# Mutations in a nanobody designed against a Thermotogae chorismate mutase

The target was a chorismate mutase from Thermotogae, an enzyme of aromatic amino acid biosynthesis; the sequence used may represent a single domain. The site comprised a helical surface and neighboring loops, where nonpolar side chains lay among glutamates and lysines.

Target sequence: MIAIRGATSVDKNEKEEIMKKSIELFEQIQKQNYINSITSIIVSVTKDITAYNPATAIRYEENLINTPLMCVQEAEMDNSPKGIIRVLIHCDSATQKHVYLHRAKELRPDLEDFNV

Starting nanobody (VHH, 125 residues): QVQLVESGGGSVQAGGSLRLSCAASGSTSRLGAMGWFRQAPGKEREGVAALIVKSGDTYYADSVKGRFTVSLDNAKNTVYLQMNSLKPEDTALYYCAARNFSKFFLLDPTLYRYWGQGTQVTVSA

Modelled complex:
């Protein structure tokens, strides 16, 4: 079992924006990985994301009906970025490519390959 | 993995009809939505018509409502686009697309995982 991380950003605290960005993030993680099965998903949101639960959008993926899925509020620290949705996926996968989209790319500039 | 193969494109005069087909193969049991998208030269790819696999609910761009019909043959894993009353503005490269998510934003191309190679439709005046 391995874990795959991902993150994205929303520009507005609005249901439609949150739903779209959550679906986009999950689809991109699956595009970039060969995931055989998902054991559990933890979703976190920054405190300014209140209009819609990203976990609800992700659950509509038909193969996740019985998969444990939890949404939590990310710890607030000084200078924490706003409008961030993160996911942590525990899974059986042939690959482990972490996916950072939109403003969330600035959270992990260190993910560029050094030796590949 | 899902492979999509389009067919049925071609040239037709304005007012004519074409029927596009898209055969899906591979791990198709998890598909939640399928649809048709198009891209004219110099324009962005846009949603044309899509459906939710389980319910059969259909969605259409305003520009094609009443002229185009999307349908699915579940037994053959094939989605069709019947295009009637074609106009020169319908000229584009037409793509079949599919995704696992069934609901929401069915005409947004950025939310589709699997894509065909495209089939050209040309409508002459």
């Amino acid at each position: 079992m391995i874990a795959i991380r991902g993150a994205t950003s929303v520009d507005k605290n609005e249901k439609e924006e949150i739903m779209k960005k959550s679906i986009e993030l999950f689809e991109q993680i699956q595009k970039q990985n060969y995931i055989n099965s998902i054991t559990s998903i933890i979703v976190s949101v920054t405190k300014d994301i209140t209009a819609y639960n990203p976990a609800t959008a992700i659950r509509y993926e038909e193969n996740l009906i019985n998969t444990p899925l939890m949404c939590v509020q990310e710890a607030e620290m000084d200078n924490s970025p706003k409008g961030i949705i993160r996911v942590l996926i525990h899974c059986d996968s042939a690959t482990q490519k972490h996916v950072y989209l939109h403003r969330a790319k600035e959270l992990r500039p260190d993910l560029e390959d050094f030796n590949v | 993995q899902v492979q999509l193969v389009e067919s049925g494109g071609g040239s037709v005069q304005a007012g004519g009809s074409l029927r596009l087909s898209c055969a899906a193969s591979g791990s198709t049991s998890r598909l939640g939505a399928m649809g048709w998208f198009r891209q004219a030269p110099g324009k962005e790819r846009e949603g044309v018509a899509a459906l939710i696999v389980k319910s059969g609910d259909t969605y259409y761009a305003d520009s094609v409502k009443g002229r185009f019909t999307v349908s699915l043959d579940n037994a053959k894993n094939t989605v069709y686009l019947q295009m009637n009353s074609l106009k020169p503005e319908d000229t584009a490269l037409y793509y079949c697309a599919a995704r696992n998510f069934s609901k929401f934003f069915l005409l947004d191309p950025t939310l589709y995982r699997y894509w065909g190679q495209g089939t050209q439709v040309t409508v002459s005046a």

All structures, and all gains, losses and neutral effects described here, were computed rather than measured. Numbering is sequential along each chain and follows no antibody scheme. Each mutation was made in the binder and compared with the working design, the best obtained up to that point.

## 1. F101E

Binder F101, in CDR3, packed against target I23, F26, E27, I58, Y60 and E61, and its backbone hydrogen-bonded to E61. The F101E variant was predicted to bind less tightly than the working design and was dropped. It could not be placed reliably on the target. A carboxylate was probably ill suited to nonpolar surface flanked by glutamates.

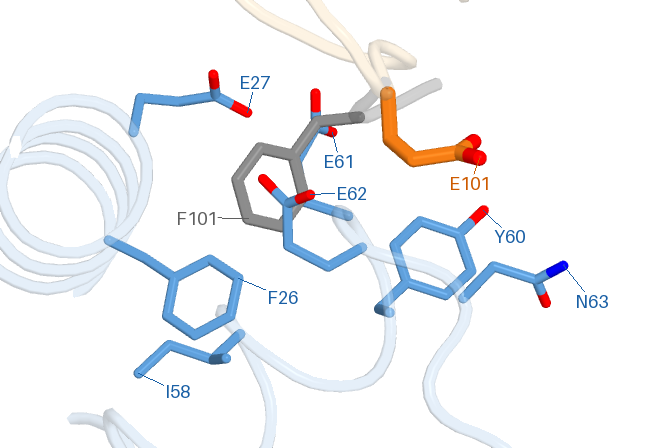
F101E, with the old side chain in gray, the new one in orange and target residues, including F26, E27, Y60 and E61, in blue. Dashes in these pictures mark polar contacts in a single prediction; a bond that most other predictions lack is treated as absent in the text.

## 2. D108Y

Binder D108, in CDR3, formed a salt bridge with target K20. With D108Y, predicted binding went down, and aspartate was retained. The position of the binder became uncertain, plausibly because neutral tyrosine could not replace the charge pairing.

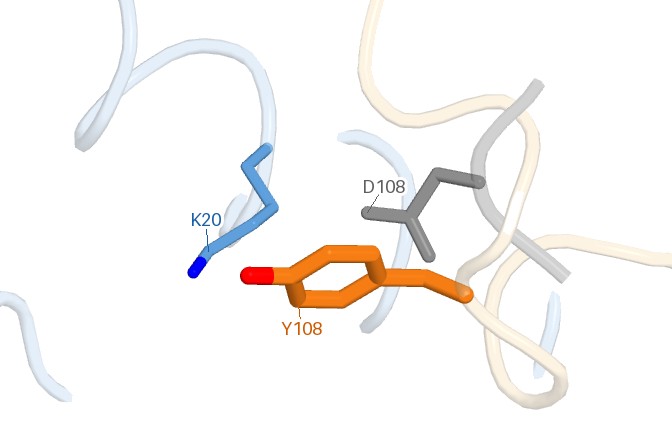
D108Y beside target K20.

## 3. D108Q

D108Q replaced the same partner of target K20 with an amide. Its computed effect was strongly unfavorable, and it was discarded. No dependable binding geometry emerged. Since glutamine is polar but uncharged, both substitutions pointed to the value of the negative charge.

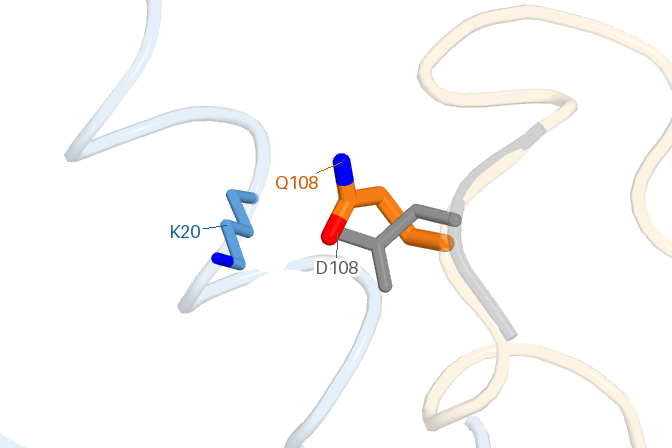
D108Q beside target K20.

## 4. R99L

Binder R99, in CDR3, only grazed target E27. R99L left the modelled hold on the target much looser and was not kept. The complex was poorly defined. So slight a contact did not explain the loss; arginine may have supported the loop or complemented the acidic surface.

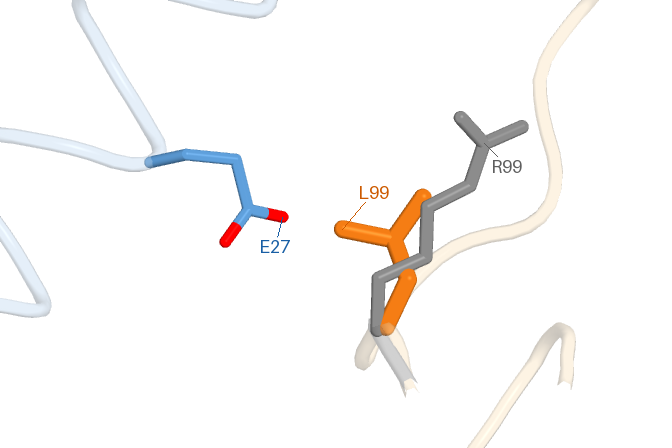
R99L near target E27, with the variant superimposed on the earlier design's pose.

## 5. D57S

Binder D57, in CDR2, had no persistent contact with the target. The model suggested that D57S left affinity about where it was, and the working design stood. Serine also made no lasting contact, consistent with a position outside the interface.

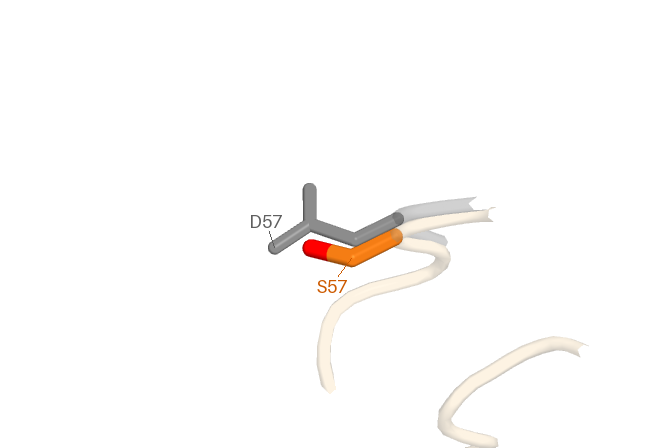
D57S, with no target residue near enough to be drawn.

## 6. F104L

Binder F104, in CDR3, rested against target M19 and Y60. The F104L variant was predicted to bind about as tightly as the working design and was not adopted. Leucine kept those contacts and reached target I23, while the backbone hydrogen bond from binder F101 to target E61 disappeared. Nonpolar bulk apparently sufficed without an aromatic ring.

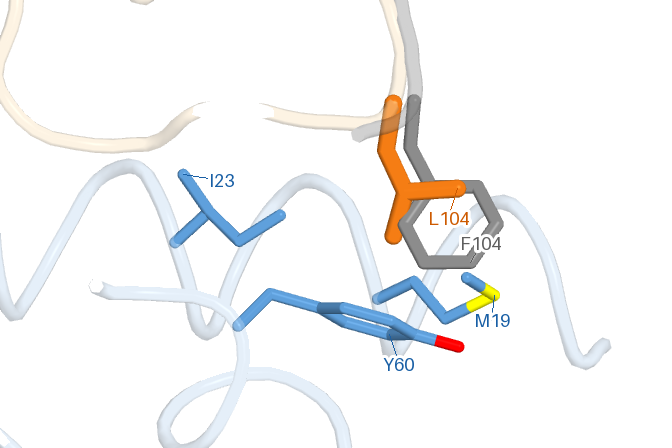
F104L with target M19, I23 and Y60.

## 7. F105N

Binder F105, in CDR3, lay against target E16, M19, K20 and I23. With F105N, predicted binding fell sharply, so phenylalanine stayed. The variant had no well-defined placement. A small amide was probably unable to cover the nonpolar face of this helix.

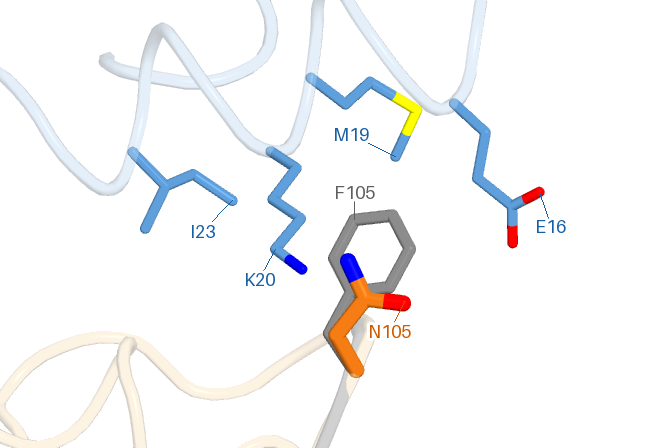
F105N, superimposed on the earlier design's pose, with target E16, M19, K20 and I23.

## 8. L31I

Binder L31, in CDR1, made no stable contact with the target. L31I was computed to be neutral and was not carried forward. Isoleucine likewise stayed clear of the target, so this conservative exchange presumably had little to alter.

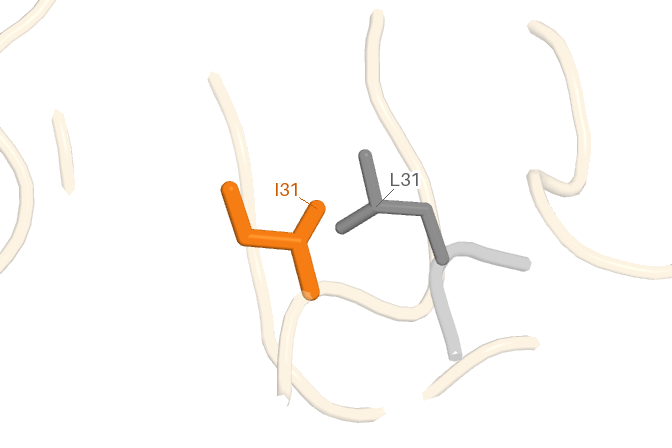
L31I, with no target residue within drawing range.

## 9. R113A

Binder R113, in CDR3, formed a salt bridge with target E27, hydrogen-bonded to Q30 and packed against Q30 and K31. R113A left the predicted hold much tighter and entered the working design.

Alanine packed against target E27 and K31, and its backbone hydrogen-bonded to K31. Binder R30 gained a hydrogen bond to the backbone of target I35, and binder R99 and N100 packed against target E27 and Q30, respectively. The backbone bond from binder F101 to target E61 was lost. Removing a long, positive side chain beside a lysine may have let the loop settle closer, outweighing the salt bridge.

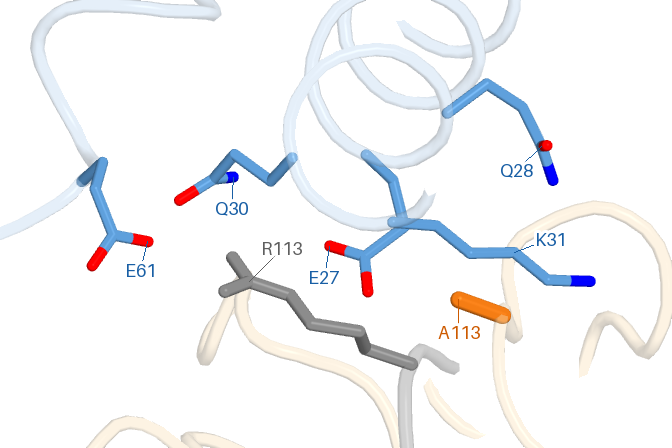
R113A with target E27, Q30 and K31.

## 10. R99Y

Binder R99 now packed against target E27. The model suggested that R99Y left affinity far lower than before, and it was rejected. The binder could not be positioned with confidence. As with leucine, the loss of positive charge near a glutamate was a possible cause, as was a disturbed loop.

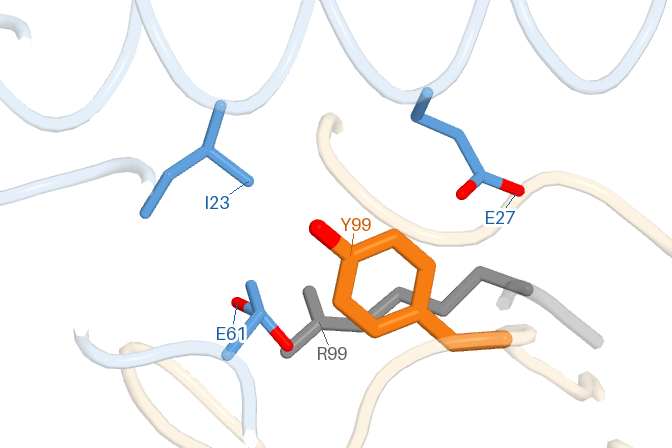
R99Y with target I23, E27 and E61.

## 11. L111F

Binder L111, in CDR3, sat against target K20, I23 and E24. The L111F variant was predicted to bind far less tightly than the working design and was set aside. Its orientation on the target was unresolved. The larger, rigid ring may not have fitted where leucine met the helix.

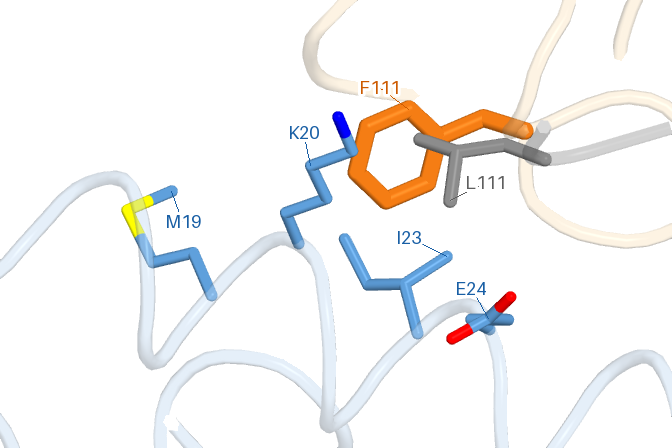
L111F with target M19, K20, I23 and E24.

## 12. F101V

In the working design, binder F101 now touched target I23 and E61, and its backbone hydrogen-bonded to E27. With F101V, predicted binding went up, and the mutation was carried forward.

Valine kept these interactions and added packing against target F26 and E27. Binder S102 and the backbone of binder K103 gained hydrogen bonds to target E61, while binder F104 shifted from target Y60 to A57. Unlike glutamate, valine preserved nonpolar character, and its smaller size probably let the adjoining residues approach E61.

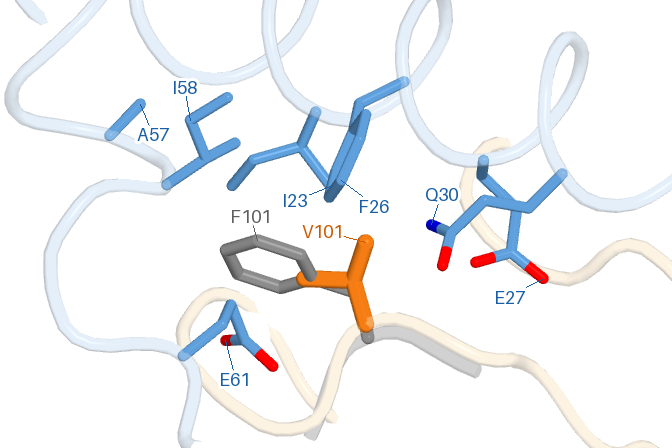
F101V with target I23, F26, E27 and E61.

## 13. S102G

Binder S102, in CDR3, hydrogen-bonded to target E61 through both backbone and side chain. The computed effect of S102G was strongly unfavorable, and serine was retained. Glycine only brushed target Y60. Binder V101 lost its packing against target F26 and E61, and binder K103 its backbone bond to E61. New packing, of binder N100 against target E61 and of binder K103 and F104 against target Y60, evidently did not compensate. The hydroxyl had probably anchored a segment that glycine made more flexible.

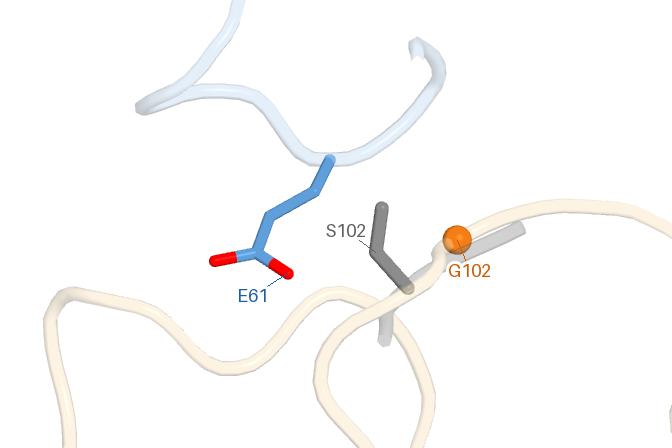
S102G beside target E61.

## 14. N100I

Binder N100, in CDR3, packed against target E27 and Q30 and hydrogen-bonded to E27 through both backbone and side chain. N100I left the modelled hold tighter and joined the working design.

Isoleucine kept the packing and the backbone bond. Binder R30 gained hydrogen bonds to the backbones of target Q30 and N33, while binder R99 stopped packing against target E27. The asparagine side-chain bond thus appeared dispensable, and the gain may have come from a small repositioning of the binder.

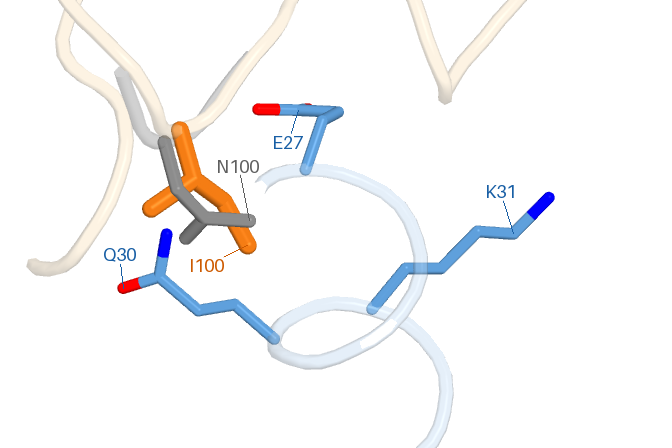
N100I with target E27, Q30 and K31.

## 15. Y114W

Binder Y114, in CDR3, leaned on target K31. The model suggested that Y114W left affinity essentially unchanged, so tyrosine remained. Tryptophan made the same contact, and its larger ring apparently found no further useful surface.

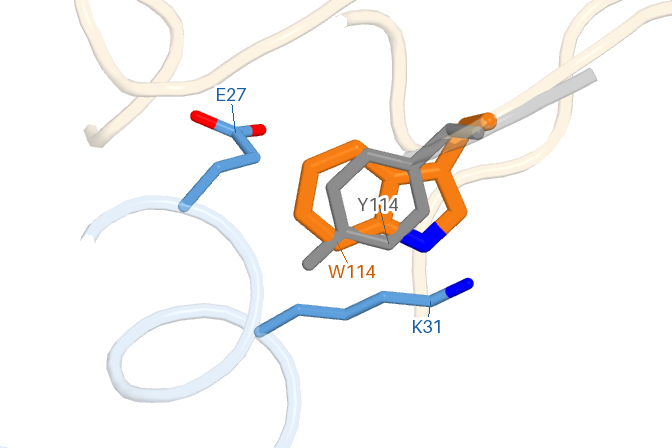
Y114W with target E27 and K31.

## 16. F105N

F105N was applied to the current working design, in which binder F105 still covered target E16, M19, K20 and I23. This variant was predicted to bind less tightly and was dropped. Asparagine made only glancing contact with target M19 and K20, supporting the inference that this patch needed a large nonpolar group.

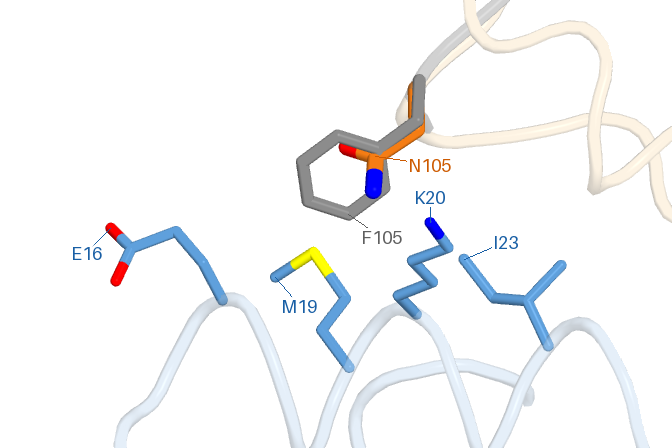
F105N with target E16, M19, K20 and I23.

## 17. Y114D

Y114D replaced the binder ring resting on target K31 with a carboxylate. Predicted binding stayed about level, and the mutation was not adopted. Aspartate kept the packing and formed a salt bridge with K31, and binder K103 gained contact with target Y60. A probably exposed ion pair may have only offset the cost of shedding water and losing the ring.

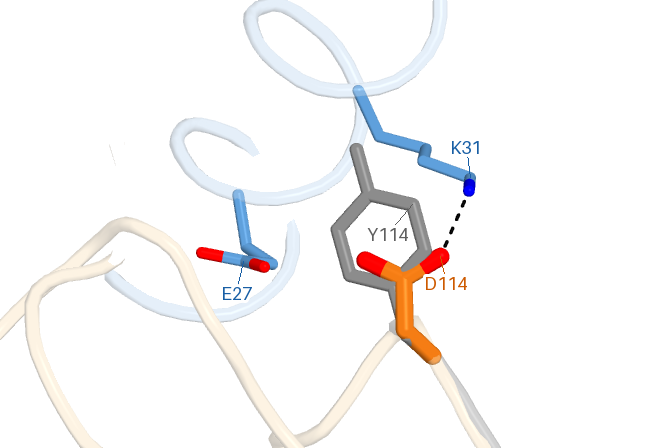
Y114D with target E27 and K31.

## 18. I100Q

Binder I100 packed against target E27 and Q30, with a backbone hydrogen bond to E27. I100Q was computed to be neutral, and isoleucine was kept. Glutamine preserved the backbone bond and Q30 contact but not the E27 packing, which binder R99 regained. Binder R30 exchanged its bonds to the backbones of target Q30 and N33 for one to I35, and binder Q1 bonded to the backbone of target K31. Because a polar residue served about equally well, hydrophobicity alone was unlikely to explain the advantage over asparagine.

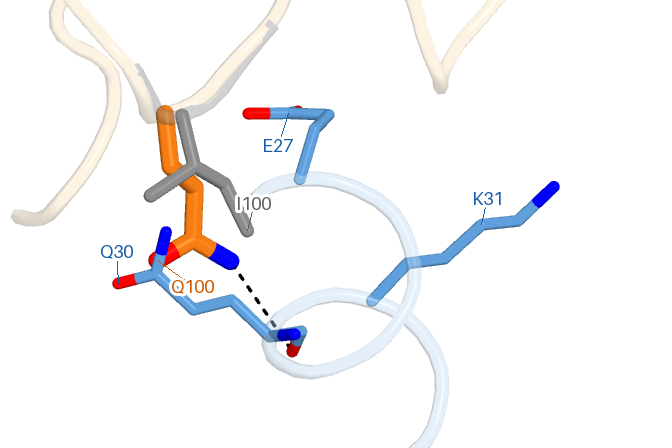
I100Q with target E27, Q30 and K31.

## Final design and preferences of the site

The best design combined R113A, F101V and N100I. It was predicted to bind far more tightly than the starting nanobody, through a confidently modelled interface.

Final sequence: QVQLVESGGGSVQAGGSLRLSCAASGSTSRLGAMGWFRQAPGKEREGVAALIVKSGDTYYADSVKGRFTVSLDNAKNTVYLQMNSLKPEDTALYYCAARIVSKFFLLDPTLYAYWGQGTQVTVSA

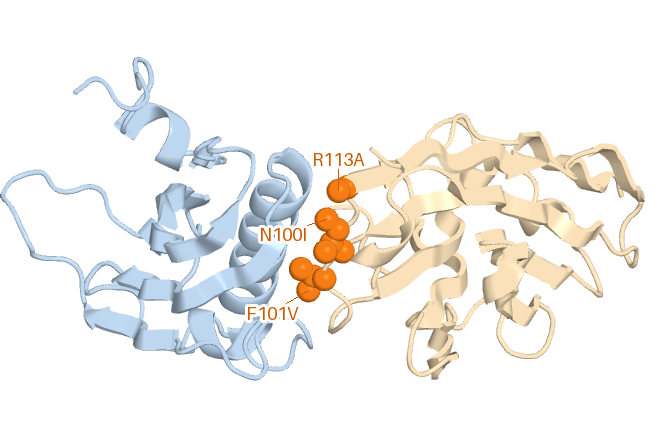
The final complex, with the target in pale blue, the binder in pale orange and the side chains that differ from the start as orange spheres.

The predictions favored an interface carried by CDR3, with nonpolar side chains gathered around target I23. On the binder, these were a compact valine at 101, phenylalanine or leucine at 104, phenylalanine at 105 and leucine at 111. The preferred polar anchors were binder S102 against target E61 and binder D108 against target K20. Near target E27, Q30 and K31, the models favored a small residue at binder position 113 and isoleucine or glutamine at 100, both making backbone hydrogen bonds. Binder position 114 tolerated aromatic or acidic residues, and the changes tried at 31 and 57 mattered little.

The predictions disfavored an acid at binder position 101, glycine at 102, a small polar residue at 105, loss of charge at 108, a bulkier ring at 111 and replacement of R99 despite its sparse contacts. Salt bridges were not uniformly useful: the one to target K20 appeared important, one added at K31 brought no predicted gain, and the largest predicted improvement came with giving one up at E27.